# Minibinder designs against a bacterial antibiotic biosynthesis monooxygenase

Target sequence: MQMIVYLYRWKIKAGKELQFEENWSIVTEAILDQCGSYGSRLHRSAQGEYLGYAQWPDQLTREKCELDASVQDARVLMRDAIEFSYEDDLLEIRSDYLVHQLHVSP

Starting binder sequence: NRERRAMTPRQRYIGSLIVEDAREERRRAGGSSAEARLFDRYIEILAERVEEGEIDAEAEAAANALTKFLYPPQ

Folding the sequences together gives this model.
Amino acid sequence: MQMIVYLYRWKIKAGKELQFEENWSIVTEAILDQCGSYGSRLHRSAQGEYLGYAQWPDQLTREKCELDASVQDARVLMRDAIEFSYEDDLLEIRSDYLVHQLHVSP
Amino acid sequence: NRERRAMTPRQRYIGSLIVEDAREERRRAGGSSAEARLFDRYIEILAERVEEGEIDAEAEAAANALTKFLYPPQ
């Protein structure tokens, strides 16, 4: 069983960037708390588009993820901020040399 | 439980967004399969309650079913 990665790319409606970021965070925290993901990171390019990187232990764990109704608003508001969603990429990690440099100690 | 409650303005707004997204998906996907007809039924239920400004267990179930389909986890 191999760890998997999803890459998401979004164009956000002008003026709704904060709405997107805030609600992405709410949903992502719920996914971490409720679904056993290995975490994710949100990025913004110099062109203003967003990329989400998400790690999961396997496809089944992601498929079984069912968030409770408490985050329904955030899911809807996140989607409302999106002007266009590019096709998702499902990836297999082939090599990993990332150095964890963020925040509080791991 | 069939007890109806008034929607808050936020609930009404969120419900309207779900209905709008669901209708757009139906236009994109089309079709008249059993699954499509069930989806249409959920849209009808939620849209009616949003118009009335009321929520009940039926509307909640419709909203949950629609959001499960429309907004997969990232």

All structures and binding effects described here, however plausible, are computed predictions and not measurements.

## The binder's first helix and C-terminal loop

In the design that swaps binder Tyr13 to His and Leu17 to Phe, the predicted interaction with the target is greatly weakened. In the starting binder, Leu17 rests against target Val76 and Asp80, while Tyr13 only grazes target Leu77 and Asp80. The variant cannot be placed reliably on the target, so its contacts are unknown and neither swap can be singled out.

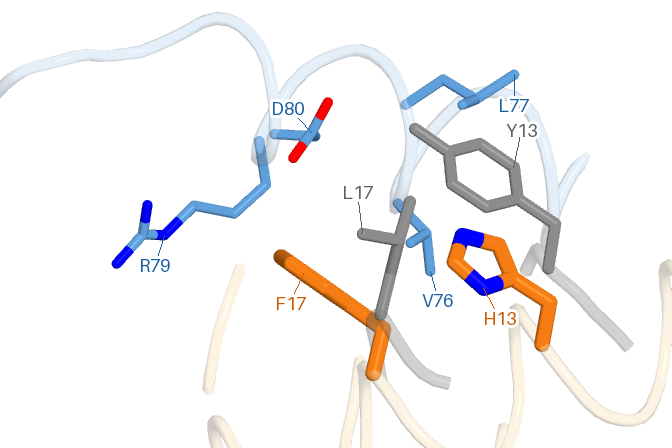
Leu17 to Phe and Tyr13 to His near target Val76, Leu77, Arg79 and Asp80, with old side chains in gray, new ones in orange and target residues in blue. These views use one predicted model apiece and draw its polar contacts as dashes; the text follows the consensus of the predictions, so the two can differ.

The design with Asn64 to Leu and Pro73 to Ile is judged about equivalent in predicted binding to the running best, still the starting binder. In the binder's loop, Ile73 keeps proline's contacts with target Ile31, Arg62 and Cys65. It also reaches target Trp56 and Leu67 and makes a backbone hydrogen bond to target Tyr8. In the third helix, Leu64 cannot form asparagine's hydrogen bond to target Gln72. The two effects may cancel, and neither swap is kept.

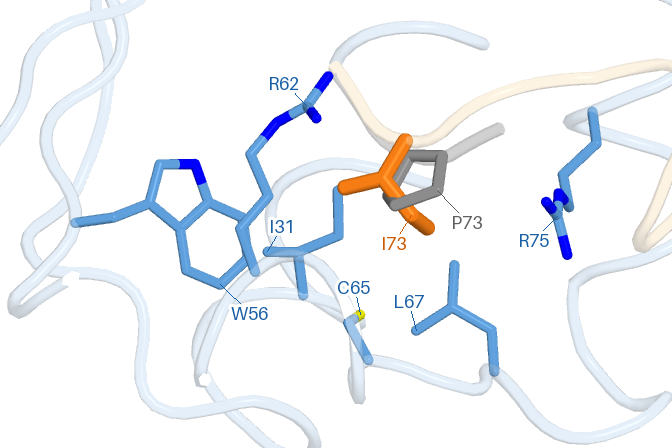
Pro73 to Ile among target Ile31, Trp56, Arg62, Cys65, Leu67 and Arg75.

Should the binder carry Leu17 to Tyr alone, its affinity is expected to fall sharply. Tyrosine retains leucine's contacts with target Val76 and Asp80 and adds target Arg79. A few contacts appear elsewhere, but binder Ile14 loses target Leu77 and binder Tyr71 loses target Val76. The larger ring may disturb the close fit of the surrounding nonpolar side chains.

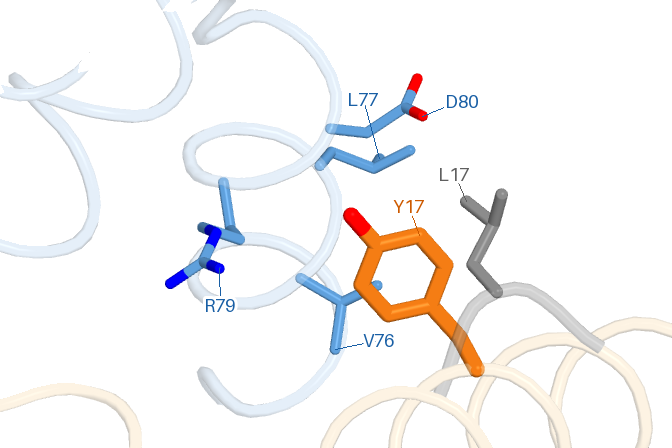
Leu17 to Tyr beside target Val76, Leu77, Arg79 and Asp80.

Swapping Tyr71 to Phe in the binder's loop gives a large predicted loss of affinity. Both rings lie against target Arg75, Val76 and Arg79, and both residues make a backbone hydrogen bond to Arg75. The only contact lost is between binder Gln74 and target Trp24. The tyrosine hydroxyl appears to matter, although the contacts do not show why.

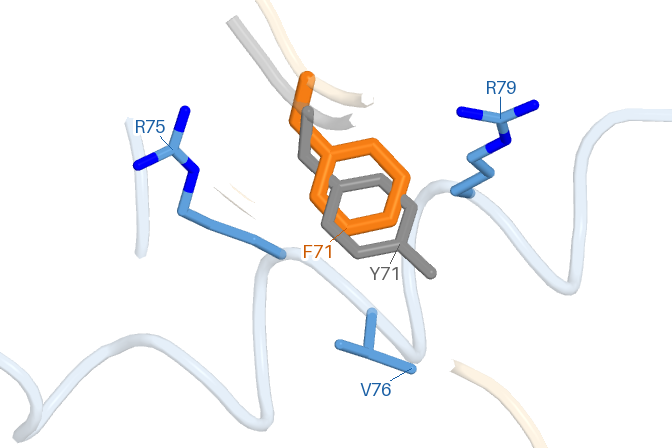
Tyr71 to Phe with target Arg75, Val76 and Arg79.

The modeled complex suggests that Glu60 to Arg together with Pro73 to Ile tightens binding, and this design becomes the running best. Ile73 again extends proline's contacts to target Trp56 and Leu67, hydrophobic neighbors that suit a branched aliphatic side chain. Binder Gln74 gives up its contact with target Trp24 and its hydrogen bond to target Thr28. Position 60, in the third helix, makes no lasting target contact as either residue. Ile73 is the more visible explanation, but an indirect effect of the charge reversal cannot be excluded.

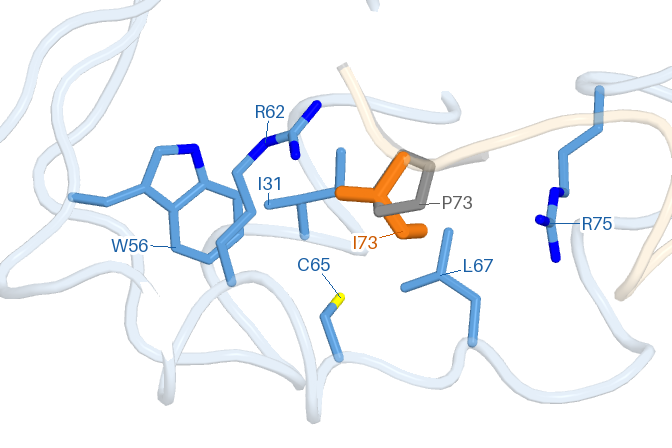
Pro73 to Ile with target Ile31, Trp56, Arg62, Cys65, Leu67 and Arg75.

With Ile14 to Lys and Lys68 to Arg, the modeled interaction is much weaker, and no dependable bound arrangement emerges. Binder Ile14 ordinarily sits against target Asp73, Val76 and Leu77, whereas binder Lys68 only brushes target Glu66 and Arg75. Placing a charge against valine and leucine is the likelier problem, though the swaps are not tested separately.

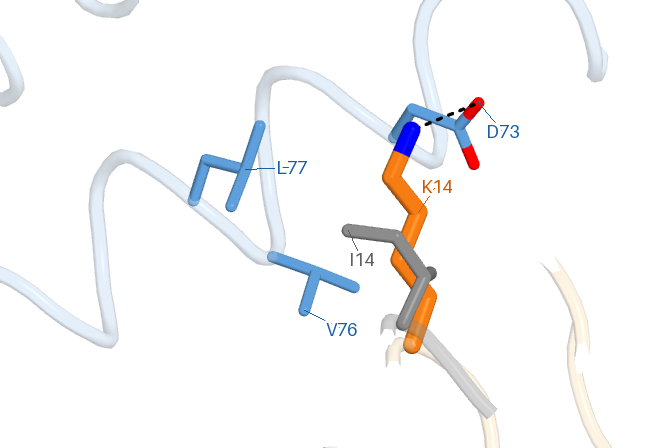
Ile14 to Lys next to target Asp73, Val76 and Leu77.

## The binder's helices around target Gln72 and Arg79

Compared with the running best, the design with Ala63 to Tyr and Asn64 to Glu is predicted to bind less well. Alanine scarcely reaches target Gln72, while Tyr63 lies against it and hydrogen-bonds to the side chain and backbone of target Asp73. However, binder Arg10 loses its salt bridge to Asp73, and binder Ile73 loses target Ile31. Glu64 drops the hydrogen bond to Gln72 and only skims target Ala69. The new contacts apparently do not repay those lost.

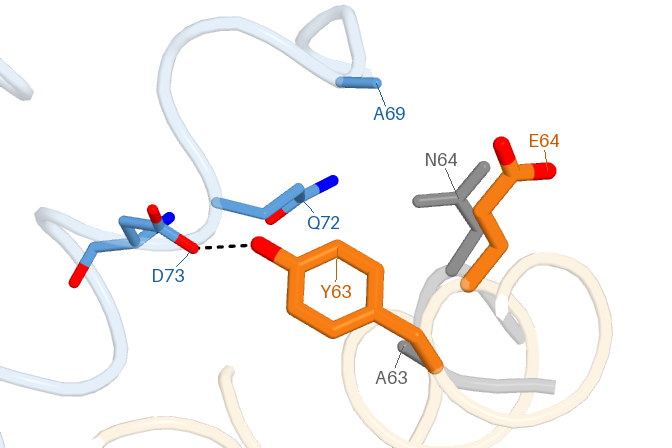
Ala63 to Tyr and Asn64 to Glu near target Ala69, Gln72 and Asp73.

If the binder takes Ile18 to Met and Asn64 to Asp, its predicted affinity rises, and both swaps enter the running best. Flexible Met18 in the first helix contacts target Gln72, where isoleucine contacted target Val76. Asp64, close to asparagine in shape, preserves the hydrogen bond to Gln72. Binder Thr67 now hydrogen-bonds to Gln72 instead of simply leaning on it, and binder Asp21 gains a salt bridge with target Arg79. These polar contacts may explain the gain, which cannot be assigned to either swap.

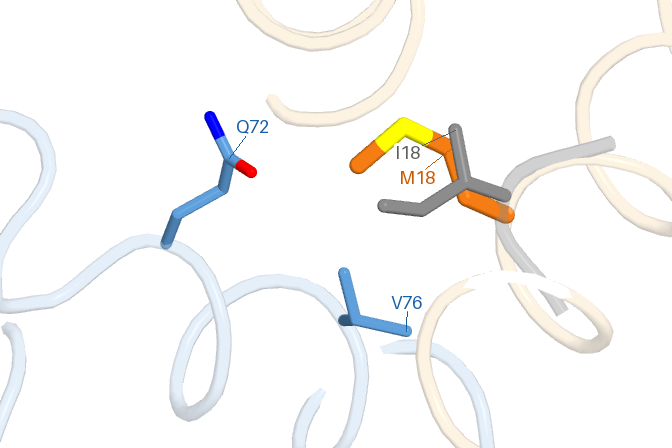
Ile18 to Met beside target Gln72 and Val76.

The pair Arg10 to Leu and Asp21 to Glu brings a steep drop in predicted affinity. In the running best, binder Arg10 is only marginally in touch with target Asp73 and Leu77, and leucine makes no persistent contact. Glu21 keeps the salt bridge to target Arg79 but no longer nestles against it, and the backbone hydrogen bond from binder Leu70 to Arg79 disappears. Either swap could contribute.

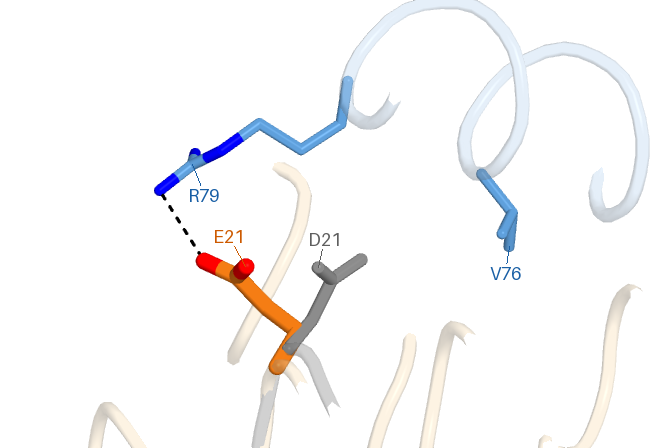
Asp21 to Glu near target Val76 and Arg79.

In the model, Arg23 to Ala leaves binding essentially unchanged. This first-helix position has no stable contact with the target before or after, which probably explains its tolerance. Binder Met18 picks up target Val76 without evident benefit, and the swap is not retained.

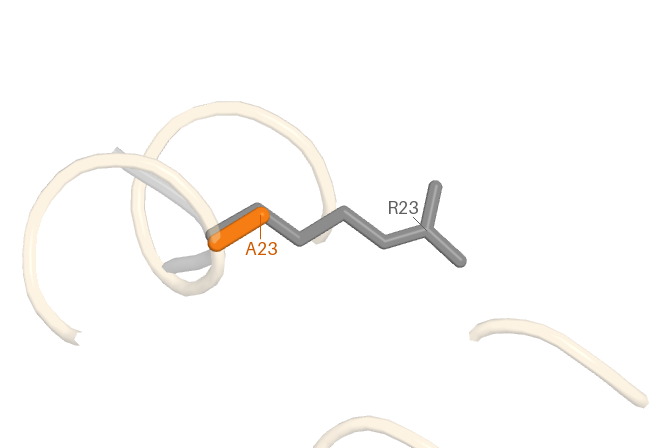
Arg23 to Ala, with no target residue close enough to be drawn.

In the design carrying only Asp21 to Glu, the computed interaction is greatly weakened, so this swap needs no help from Leu10 to be costly. Like aspartate, glutamate lies against target Arg79 and forms a salt bridge with it. Yet binder Leu70 again loses its backbone hydrogen bond to Arg79. The extra methylene may hold the arginine in a position that suits the rest of the binder less well.

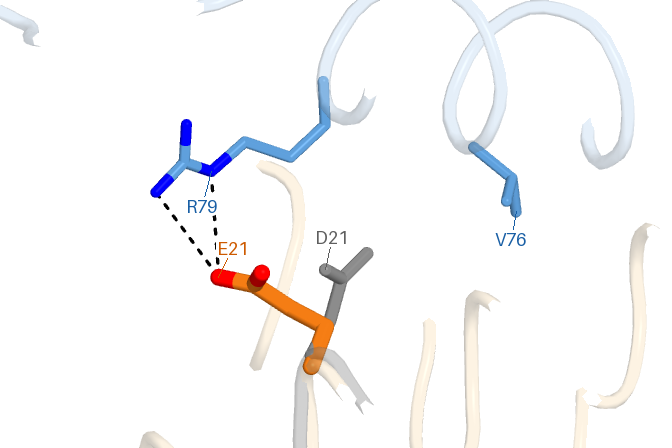
Asp21 to Glu with target Val76 and Arg79.

## Binder position 64 and the side chains facing target Val76 and Arg62

The design with Asp64 to Tyr and Tyr71 to Ile is judged far worse than the running best in predicted binding. Tyr64 hydrogen-bonds to target Glu66 instead of Gln72. Ile71 keeps the contacts with target Arg75 and Arg79 but misses target Val76. Binder Leu17 also loses Val76, although binder Met18 shifts onto it, and binder Asp21 approaches the like-charged target Asp80. Both swaps alter the interface, so their costs cannot be separated.

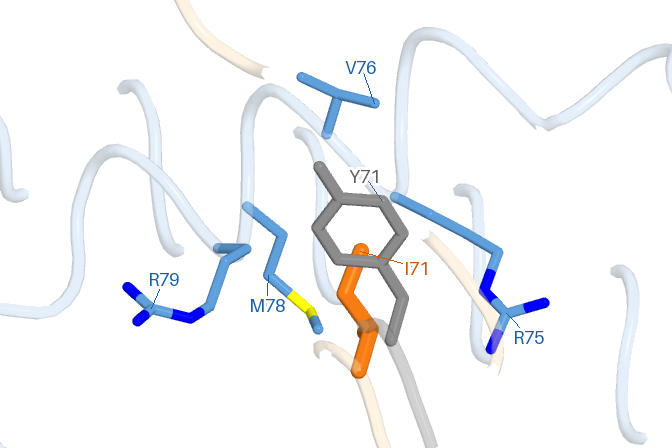
Tyr71 to Ile among target Arg75, Val76, Met78 and Arg79.

Should the binder carry Leu17 to Tyr and Asp64 to His, its affinity is expected to fall a long way. The swaps replace leucine's contact surface for target Val76 and Asp80 and a hydrogen-bond partner of target Gln72, and the resulting complex is too uncertain to interpret. Tyr17 alone is already unfavorable in the earlier design, so little can be learned about His64.

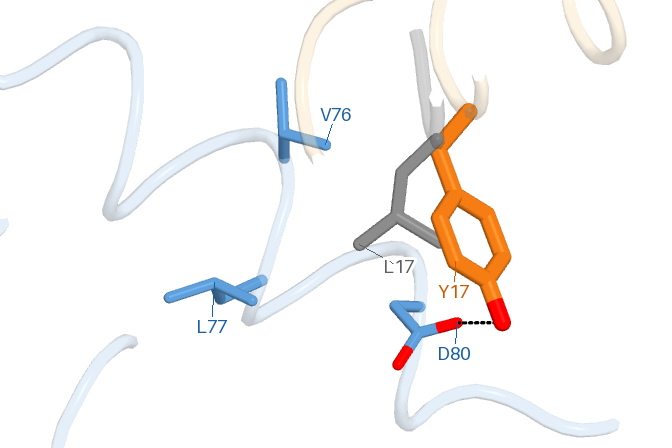
Leu17 to Tyr near target Val76, Leu77 and Asp80.

Combining Asp64 to Asn with Ile73 to Arg gives a large predicted loss. Asn64 restores the starting residue and still hydrogen-bonds to target Gln72. Arg73 abandons isoleucine's contacts with target Ile31, Trp56, Cys65 and Leu67 and its backbone hydrogen bond to target Arg62, and instead lies against that positively charged arginine. Lost hydrophobic contact and charge repulsion make Arg73 the probable cause.

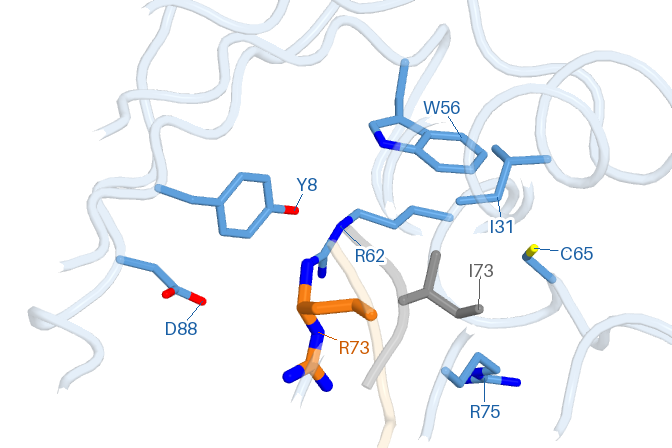
Ile73 to Arg among target Tyr8, Ile31, Trp56, Arg62, Cys65, Arg75 and Asp88.

Modeling suggests that Leu17 to Val with Tyr71 to Pro loosens binding severely, leaving no trustworthy placement of the binder. Both original residues cover target Val76. Valine has less reach than leucine, while proline removes the ring that lies along target Arg75 and Arg79 and constrains the loop backbone. Either change might be enough to account for the result.

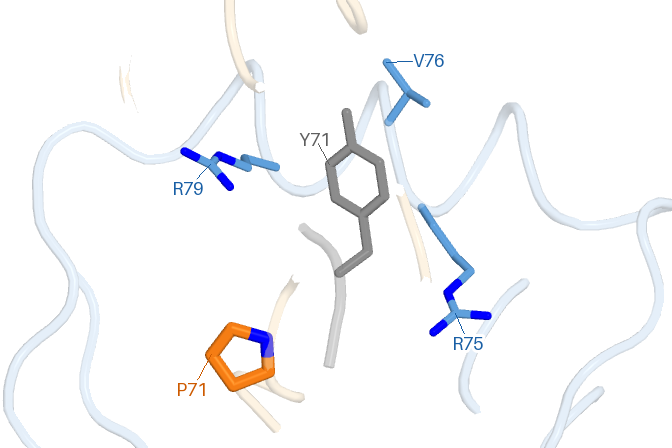
Tyr71 to Pro, with the variant laid onto the earlier design's pose, beside target Arg75, Val76 and Arg79.

## The first helix opposite target Arg79 and Asp80

In the Asp21 to His design, the predicted interaction is strengthened, making it the new running best. Aspartate engages only target Arg79, whereas histidine lies against target Val76, Arg79 and Asp80 and hydrogen-bonds to Asp80. Binder Glu25 now forms a salt bridge to Arg79 in its place. Binder Met18 moves from target Gln72 to Val76, and Asp64 loses its hydrogen bond to Gln72. A largely neutral, polar ring plausibly suits a spot bordered by both charges and a valine.

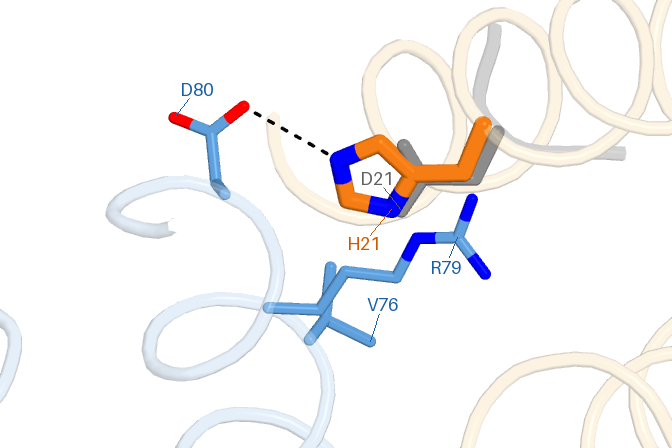
Asp21 to His with target Val76, Arg79 and Asp80.

Against this running best, the design with Ile14 to Leu and His21 to Glu is predicted to bind far worse. Leu14 keeps target Asp73 and Leu77 but loses Val76, as do binder positions 18 and 21. Glu21 still touches target Arg79 and hydrogen-bonds to the backbone of target Asp80, but brings its negative charge close to that aspartate. Binder Glu24 also loses a salt bridge to Arg79. The result agrees with the earlier glutamate swaps, although Leu14 may share responsibility.

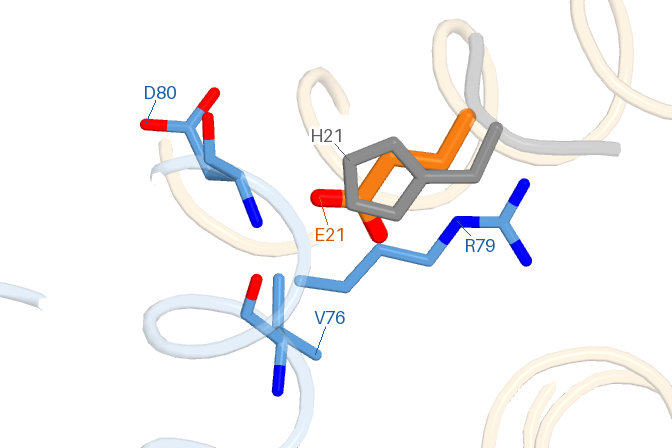
His21 to Glu near target Val76, Arg79 and Asp80.

## The resulting interface

The best design overall carries Ile18 to Met, Asp21 to His, Glu60 to Arg, Asn64 to Asp and Pro73 to Ile. It is predicted to bind far better than the starting binder, and its interface is modeled with confidence.

Final binder sequence: NRERRAMTPRQRYIGSLMVEHAREERRRAGGSSAEARLFDRYIEILAERVEEGEIDAEARAAADALTKFLYPIQ

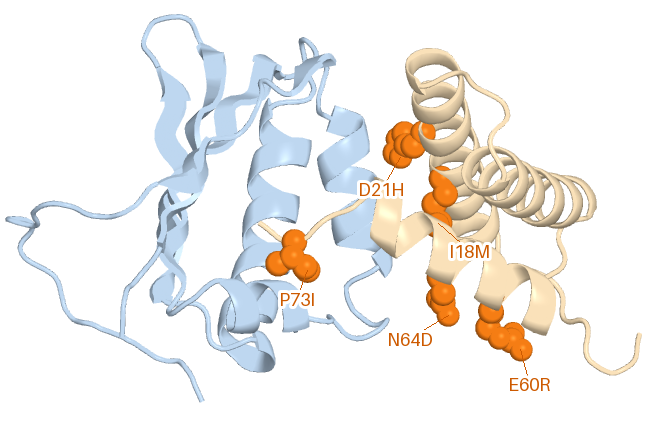
The whole final complex, with the target in pale blue, the binder in pale orange and side chains that differ from the start as orange spheres.

The predictions favor close nonpolar coverage of target Val76, supplied by binder Ile14, Leu17, Met18 and Tyr71. They prefer leucine to tyrosine at position 17 and tyrosine to phenylalanine at 71. Every other replacement at 14, 17 or 71 also comes with a large predicted loss, though always alongside a second swap.

In the binder's loop, the models favor an aliphatic residue such as Ile73 against target Ile31, Trp56, Cys65 and Leu67, with its backbone bonded to target Arg62. At binder position 21, they prefer histidine, which spans target Val76, Arg79 and Asp80. Around these positions, binder Glu24, Glu25 and the Leu70 backbone hold target Arg79, binder Arg10 pairs with target Asp73, and binder Thr67 hydrogen-bonds to target Gln72. Each successive running best keeps a small polar residue at binder position 64.

The predictions argue against glutamate at binder position 21 and, less directly, against positive charge at 14 or 73, where it meets hydrophobic target side chains or target Arg62.